# Mutational analysis of a minibinder against integrase

The starting design is a 63-residue minibinder that rests three helices against integrase. Every structure and binding outcome described here comes from computation, not experiment.

Target sequence, possibly a single domain: MAQKKPKRIKAPQEVQEKSVRLKLGPEFNDNSENRPPEFSLRYLQDNYCVSSCERDDKAALSDKLFRLSKLTWGQIKQQHRHALGFEKIHRTAIKPSIPAHITEDVNLIAFRFSGMKPMVGYRRDSTFFIVWLDRNYTLYNHG

Starting binder: QPETPEERRERRRRIGKSPAFARSEATQNELLRALPAGISPEEYDRLADEAYRALKAAEEEFQ

This is the structural model for those sequences.
């Protein structure tokens, strides 16, 4: 007896941490500047994905994500003034095709994930979506 | 004299492996490890500036 495949594949459901909301101050403010980043890998592009990285770069990425999660977005923005945070990347500098869901109003930003290698993506609320891990410095011309 | 794209990529690889770059990263990690216990704004700025200067020194070494 063959098992019928479901007509649709269930996507992972977003999980909300209700205890996180309860830990906000008495004047609740859903301001993502006071939250640490969460990181999503779901939009990583071919040739710029974790699977394309060397083992040392994979380890450095993991460490960088952990350490960034100890800062709020507001604190990360302050590190930008000291060259320790992120920089804005113009869409026109990106050499490969940009996924269609990343519309022109989206601000692309880059963090360093391993040595001077950039991880480029965009922020939505408290989540940073990593799109490219530029292990070979080929994603854009970085002057 | 402008460098070629290949020369720029190699320079960036060398910068990322240099001892000065490692000092910058170590200072960044010191800053990040201090945040949960609390750190004065002055000490935050000092460590951030120290990491930045080490990064610039690493870049200058391979100009």
């Amino acid at each position: 007896m063959a098992q019928k495949k479901p007509k649709r594949i269930k996507a992972p459901q977003e999980v909300q941490e209700k205890s996180v909301r309860l830990k906000l101050g008495p004047e609740f403010n859903d301001n993502s500047e006071n939250r640490p980043p969460e990181f999503s890998l779901r939009y990583l592009q071919d040739n710029y994905c974790v699977s394309s990285c060397e083992r040392d770069d994979k380890a450095a990425l993991s460490d960088k994500l952990f350490r960034l999660s100890k800062l709020t977005w507001g604190q990360i923005k302050q590190q930008h003034r000291h060259a320790l945070g992120f920089e804005k990347i113009h869409r026109t500098a990106i050499k490969p095709s940009i996924p269609a869901h990343i519309t022109e109003d989206v601000n692309l930003i880059a963090f360093r994930f391993s040595g001077m290698k950039p991880m480029v993506g965009y922020r939505r609320d408290s989540t940073f979506f990593i799109v490219w891990l530029d292990r070979n410095y080929t994603l854009y011309n970085h002057g | 004299q402008p460098e070629t794209p290949e020369e720029r990529r190699e320079r960036r690889r060398r910068i990322g492996k240099s001892p000065a770059f490692a000092r910058s990263e170590a200072t960044q990690n010191e800053l990040l490890r201090a945040l949960p216990a609390g750190i004065s704004p002055e000490e935050y700025d000092r460590l951030a500036d120290e990491a930045y200067r080490a990064l610039k020194a690493a870049e200058e070494e391979f100009q």

Binder helix 1 lies along target loops, with R8, R9 and R12 near target Y137, N141 and H142, and I15 against target M116. In helix 2, F21 meets target G115 and M116, Q28 meets target L84, and N29 and L32 meet target R67. Helix 3 sets A48 and Y52 against target H82. All mutations are in the binder, and each mutant is built on the best design so far, called the incumbent.

## R13->E/L35->R

R13 grazes target N136 and Y137, and L35 grazes target K70 and L71. The variant is predicted to show binding on par with the incumbent, which is retained. The pose shifts, and E13 contacts target Y137 and forms a salt bridge with target K117, while R35 remains peripheral. The new ion pair brings no evident net benefit.

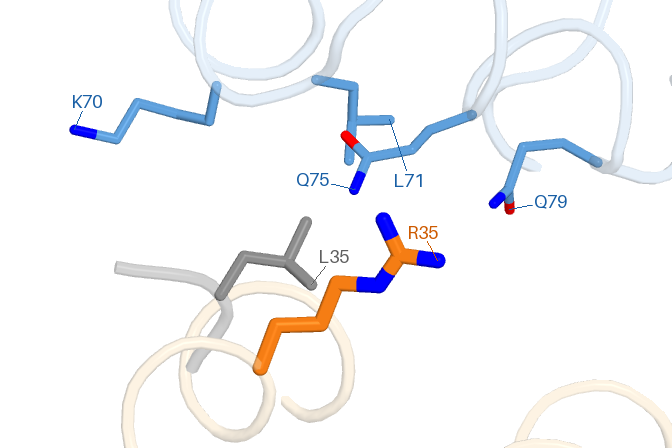
L35->R, with the old side chain gray, the new one orange, and target K70, L71, Q75 and Q79 blue. Each close-up shows one of several predicted models, with close polar atoms joined by dashes; only those that persist from model to model count as bonds in the text.

## F21->Y/N29->D

F21 lies against target G115 and M116, and N29 hydrogen-bonds to target R67. According to the structural model, the pair leaves predicted binding essentially unaffected, and it is not kept. Y21 hydrogen-bonds to the target G115 backbone, but D29 only skims target R67, and binder R8 loses its bond to target N141. These changes may cancel.

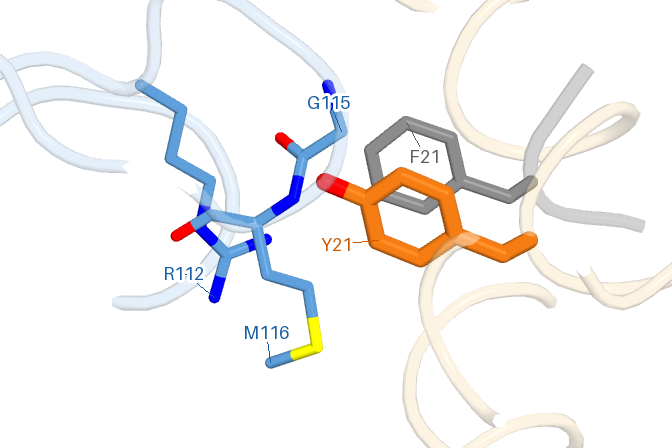
F21->Y beside target R112, G115 and M116.

## I15->E/F21->Y

I15 and F21 both contact target M116, and F21 also covers target G115. This mutant is expected to bind less avidly than the incumbent. It cannot be placed reliably on the target. Since Y21 is tolerated in the preceding mutant, the likelier cause is a carboxylate facing the nonpolar methionine.

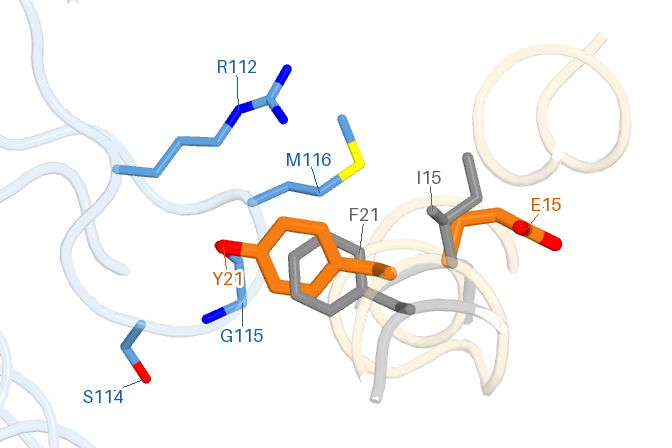
I15->E/F21->Y overlaid on the incumbent's pose, with target R112, S114, G115 and M116.

## I15->M/D45->T

I15 rests on target M116, whereas D45 has no consistent partner. The variant is predicted to bind more weakly than the incumbent. Its binding mode is uncertain. Flexible methionine may fit less well than branched isoleucine, although T45 could also be responsible.

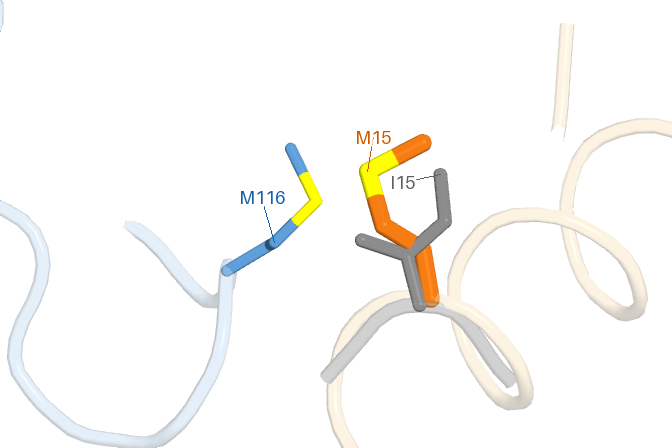
I15->M overlaid on the incumbent's pose, with target M116.

## G16->I/Y44->T

G16 lightly contacts target G115 and M116, and Y44 brushes target Q75 and Q79. According to the structural model, these mutations decrease predicted binding. No dependable pose emerges. Isoleucine may crowd the target loop and threonine may lack tyrosine's reach, but the effects cannot be separated.

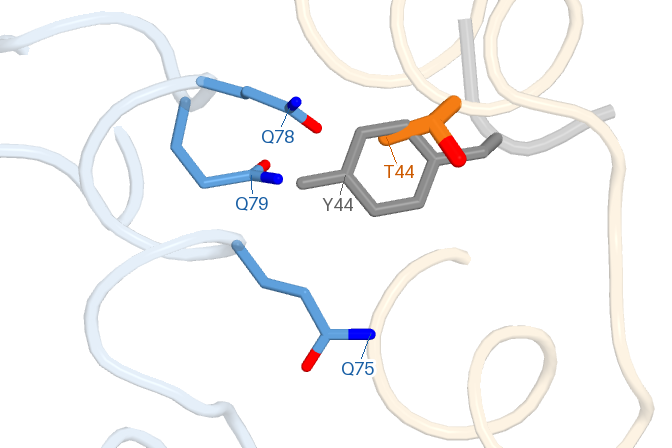
Y44->T beside target Q75, Q78 and Q79.

## I15->E/A34->Q

I15 contacts target M116, while A34 makes no regular contact. This mutant is expected to bind less avidly than the incumbent. Its placement is unresolved. A second loss with E15, beside a different mutation, strengthens the inference that charge is unwelcome here.

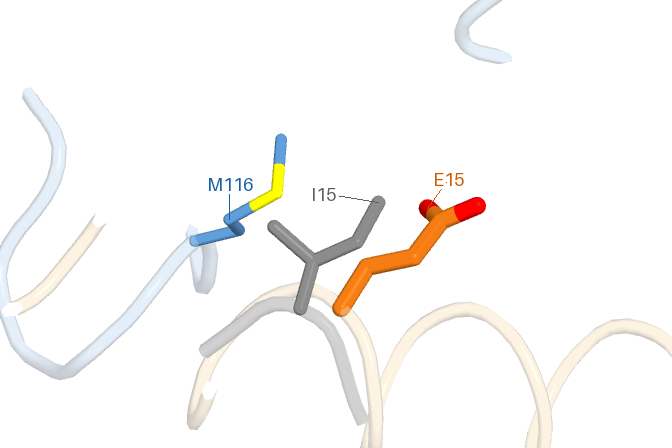
I15->E overlaid on the incumbent's pose, with target M116.

## R12->Y/Y52->F

R12 lies along target Y137 and H142, hydrogen-bonding to the latter's backbone, and Y52 meets target H82. The variant is predicted to bind on par with the incumbent, which stays. Y12 keeps both neighbours without the hydrogen bond, F52 hardly reaches target H82, and binder R8 loses its bond to target N141. Binder R13 settles against target Y137, perhaps compensating.

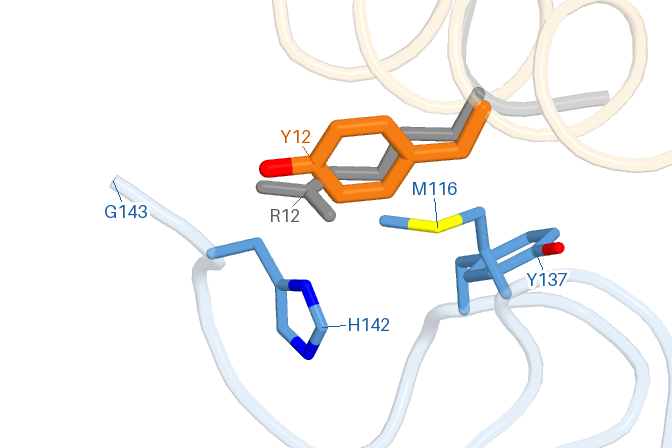
R12->Y beside target M116, Y137, H142 and G143.

## R12->A/L55->A

R12 spans target Y137 and H142, and L55 skims target A83 and R112. According to the structural model, the truncations leave predicted binding about unchanged, and neither is kept. A12 still meets target Y137, and A55 meets target H82. New contacts, including binder E25 with target R67, may offset losses such as binder F21 with target M116.

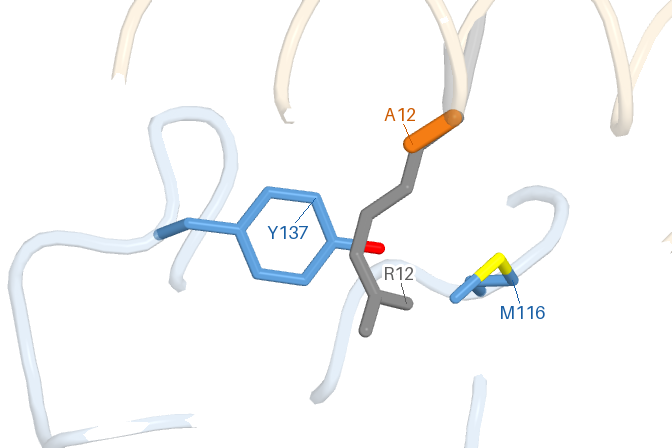
R12->A beside target M116 and Y137, with the incumbent overlaid on the new pose.

## F21->N/E25->F

F21 covers target G115 and M116, while E25 has no stable partner. This mutant is expected to bind less avidly than the incumbent. The model finds no convincing arrangement. Small, polar asparagine probably cannot replace the ring against the loop, though F25 may contribute.

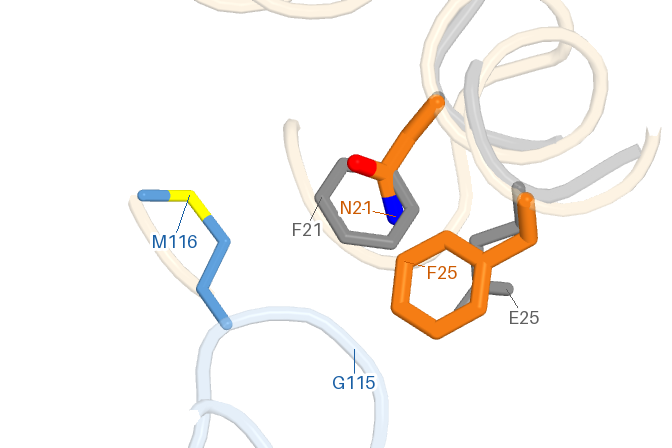
F21->N/E25->F overlaid on the incumbent's pose, with target G115 and M116.

## G16->A/A54->V

G16 brushes target G115 and M116, and A54 makes no persistent contact. The variant is predicted to show weaker binding than the incumbent. Its pose is uncertain. Both replacements of G16 accompany losses, suggesting little room for a side chain, although neither is tested alone.

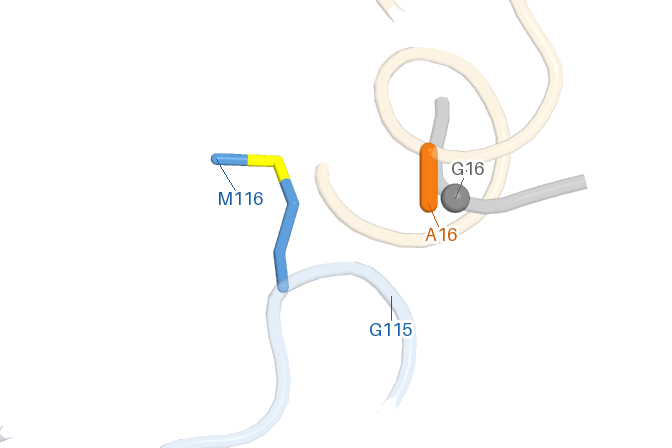
G16->A beside target G115 and M116.

## Q28->E/L32->M

On helix 2, Q28 rests against target L84, and L32 against target R67 and L71. According to the structural model, the pair greatly increases predicted binding, and this mutant becomes the incumbent.

In a shifted pose, E28 keeps its contact and adds a salt bridge to target R112, while M32 extends its reach to target L68. Binder R13, F21 and L35 gain contacts with target Y137, R112 and Q75, respectively. Glutamate offers a complementary charge in a glutamine-like shape, and unbranched methionine can adapt to the target helix. Either or both may explain the gain.

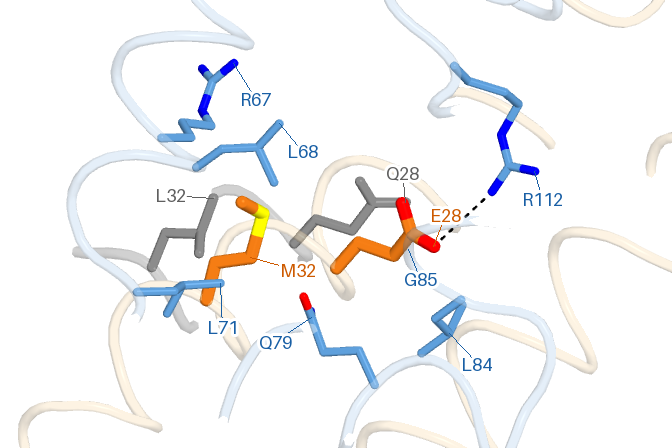
Q28->E/L32->M among target R67, L68, L71, L84 and R112.

## R9->F/I15->L

R9 contacts target Y137 and T138 and hydrogen-bonds to the Y137 backbone, close to the like charge of target K95. I15 meets target M116. This mutant is expected to bind less avidly than the new incumbent. F9 lies against target N136 and Y137, and L15 retains target M116, but binder R13 leaves target Y137. Losing the hydrogen bond may outweigh any relief of repulsion.

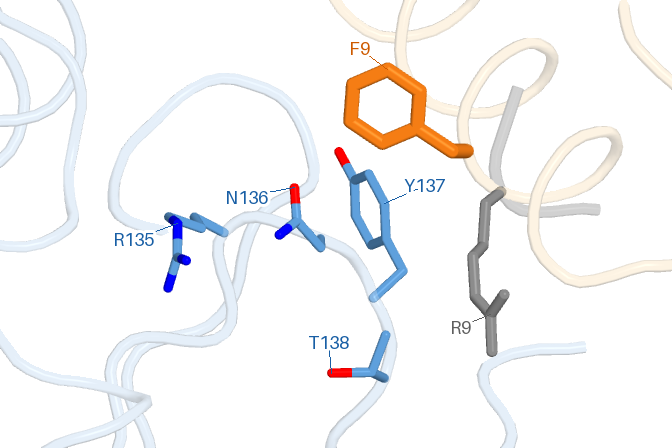
R9->F beside target R135, N136, Y137 and T138.

## L31->S/D45->S

L31 has glancing contact with target Q79 and L84, as D45 now does with target H82. The variant is predicted to bind more strongly than the incumbent, and replaces it. Both serines remain marginal, but the backbone of binder L35 gains a hydrogen bond to target Q75. Smaller side chains may let the helices settle, though the serines' own contacts do not explain the gain.

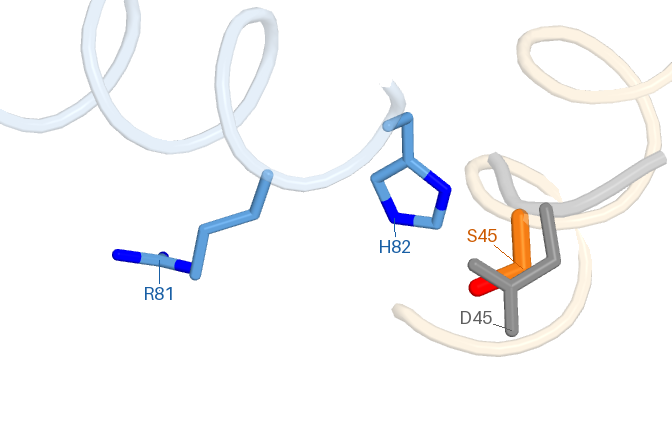
D45->S beside target R81 and H82.

## N29->D/A48->N

N29 leans on target R67, and A48 on target H82. According to the structural model, these mutations sharply decrease predicted binding. No reliable complex results. Because D29 is tolerated in the starting background, suspicion falls on N48, which may be too large to sit against the histidine.

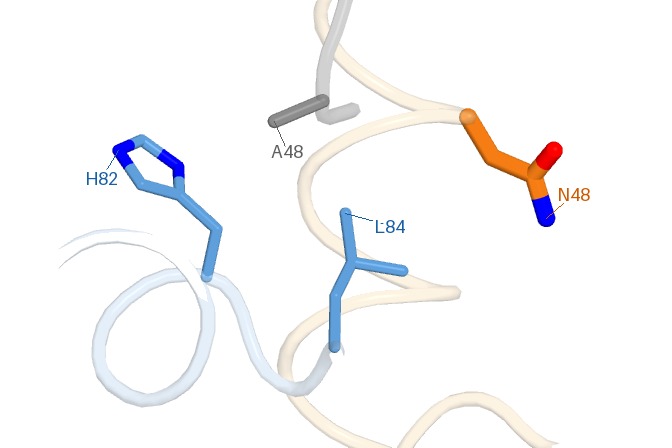
A48->N overlaid on the incumbent's pose, with target H82 and L84.

## S45->T/E59->M

S45 grazes target H82, and E59 contacts target M116. This mutant is expected to bind far less avidly than the incumbent. M59 meets target H82 and M116, but T45 disengages, binder Y44 leaves target Q78 and H82, and binder L35 loses its bond to target Q75. Either mutation may disturb the seating of helix 3.

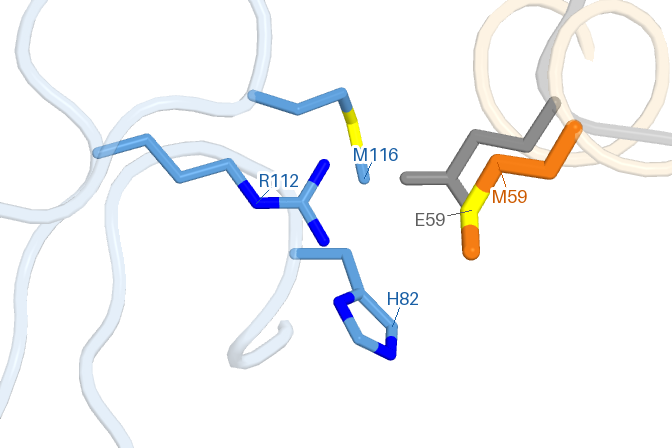
E59->M beside target H82, R112 and M116, with the incumbent overlaid on the new pose.

## L35->Q/A48->K

L35 contacts target L71 and Q75, bonding to the latter through its backbone, and A48 abuts target H82. The variant is predicted to show much weaker binding than the incumbent. Its position is unresolved. Polar glutamine may suit the target leucine poorly, and lysine may overfill the space beside the histidine.

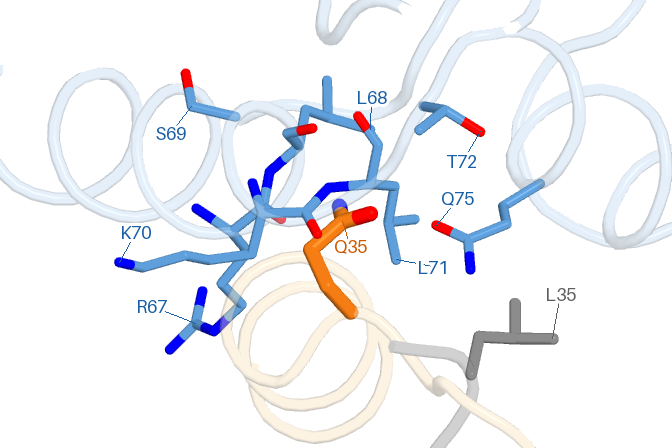
L35->Q overlaid on the incumbent's pose, with target R67 through T72 and Q75.

## R9->T/R12->M

Both arginines contact target Y137, with R9 hydrogen-bonding to its backbone and R12 to target H142. According to the structural model, replacing them greatly decreases predicted binding. T9 scarcely reaches the loop, while M12 meets target M116, Y137 and H142 without a hydrogen bond. Binder E28 gains a salt bridge to target K64, but binder R13, L35 and Y44 each lose an interaction. Earlier tolerance at position 12 points tentatively to the loss of R9.

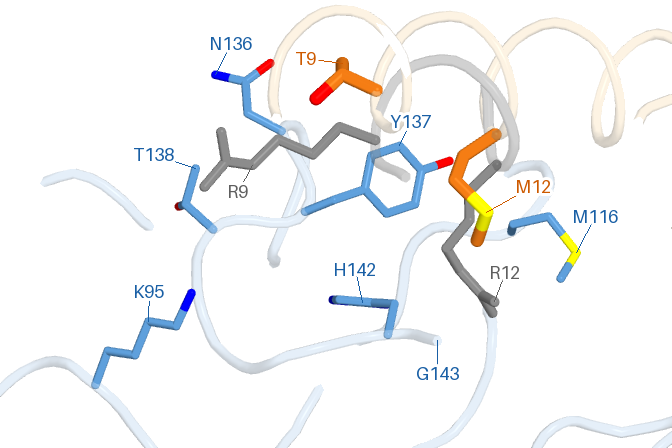
R9->T/R12->M among target K95, M116, N136, Y137, T138 and H142.

## F21->I/A48->I

F21 lies against target R112, G115 and M116, and A48 against target H82. This mutant is expected to bind far less avidly than the incumbent. The model cannot place it with confidence. Isoleucine plausibly offers too little flat surface at position 21, too much bulk at position 48, or both.

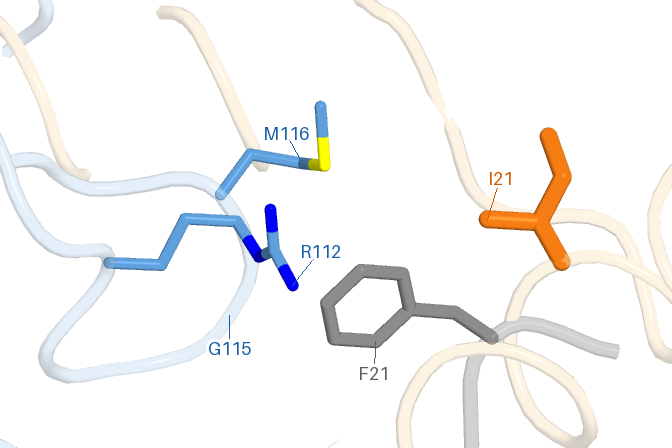
F21->I overlaid on the incumbent's pose, with target R112, G115 and M116.

## Q28->E/L31->S/L32->M/D45->S

The best design carries these four mutations. Its interface is modelled with confidence, and it is predicted to bind far better than the starting design.

Final binder: QPETPEERRERRRRIGKSPAFARSEATENESMRALPAGISPEEYSRLADEAYRALKAAEEEFQ

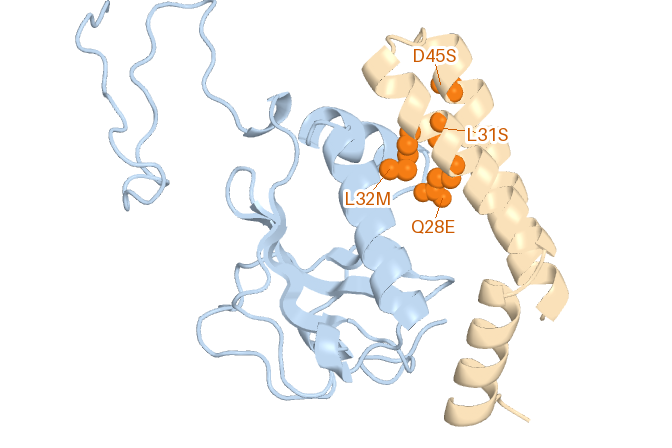
The final complex, with the target pale blue, the binder pale orange and the mutated side chains as orange spheres.

The predictions favor an acidic residue at binder position 28, facing target R112, together with a flexible hydrophobic one at 32, against target R67, L68 and L71. They also favor paired serines at the marginal positions 31 and 45. Around these, the binder appears best served by arginine at 9 for the target Y137 backbone, isoleucine at 15 and an aromatic ring at 21 for the target G115–M116 loop, leucine at 35 for target L71 and Q75, and tyrosine at 44 and alanine at 48 for target H82. Position 12 seems more permissive.

The changes to avoid, each inferred from paired mutations, are removal of binder R9, negative charge at 15, added bulk at 16 or 48, loss of the ring at 21, and threonine at 45.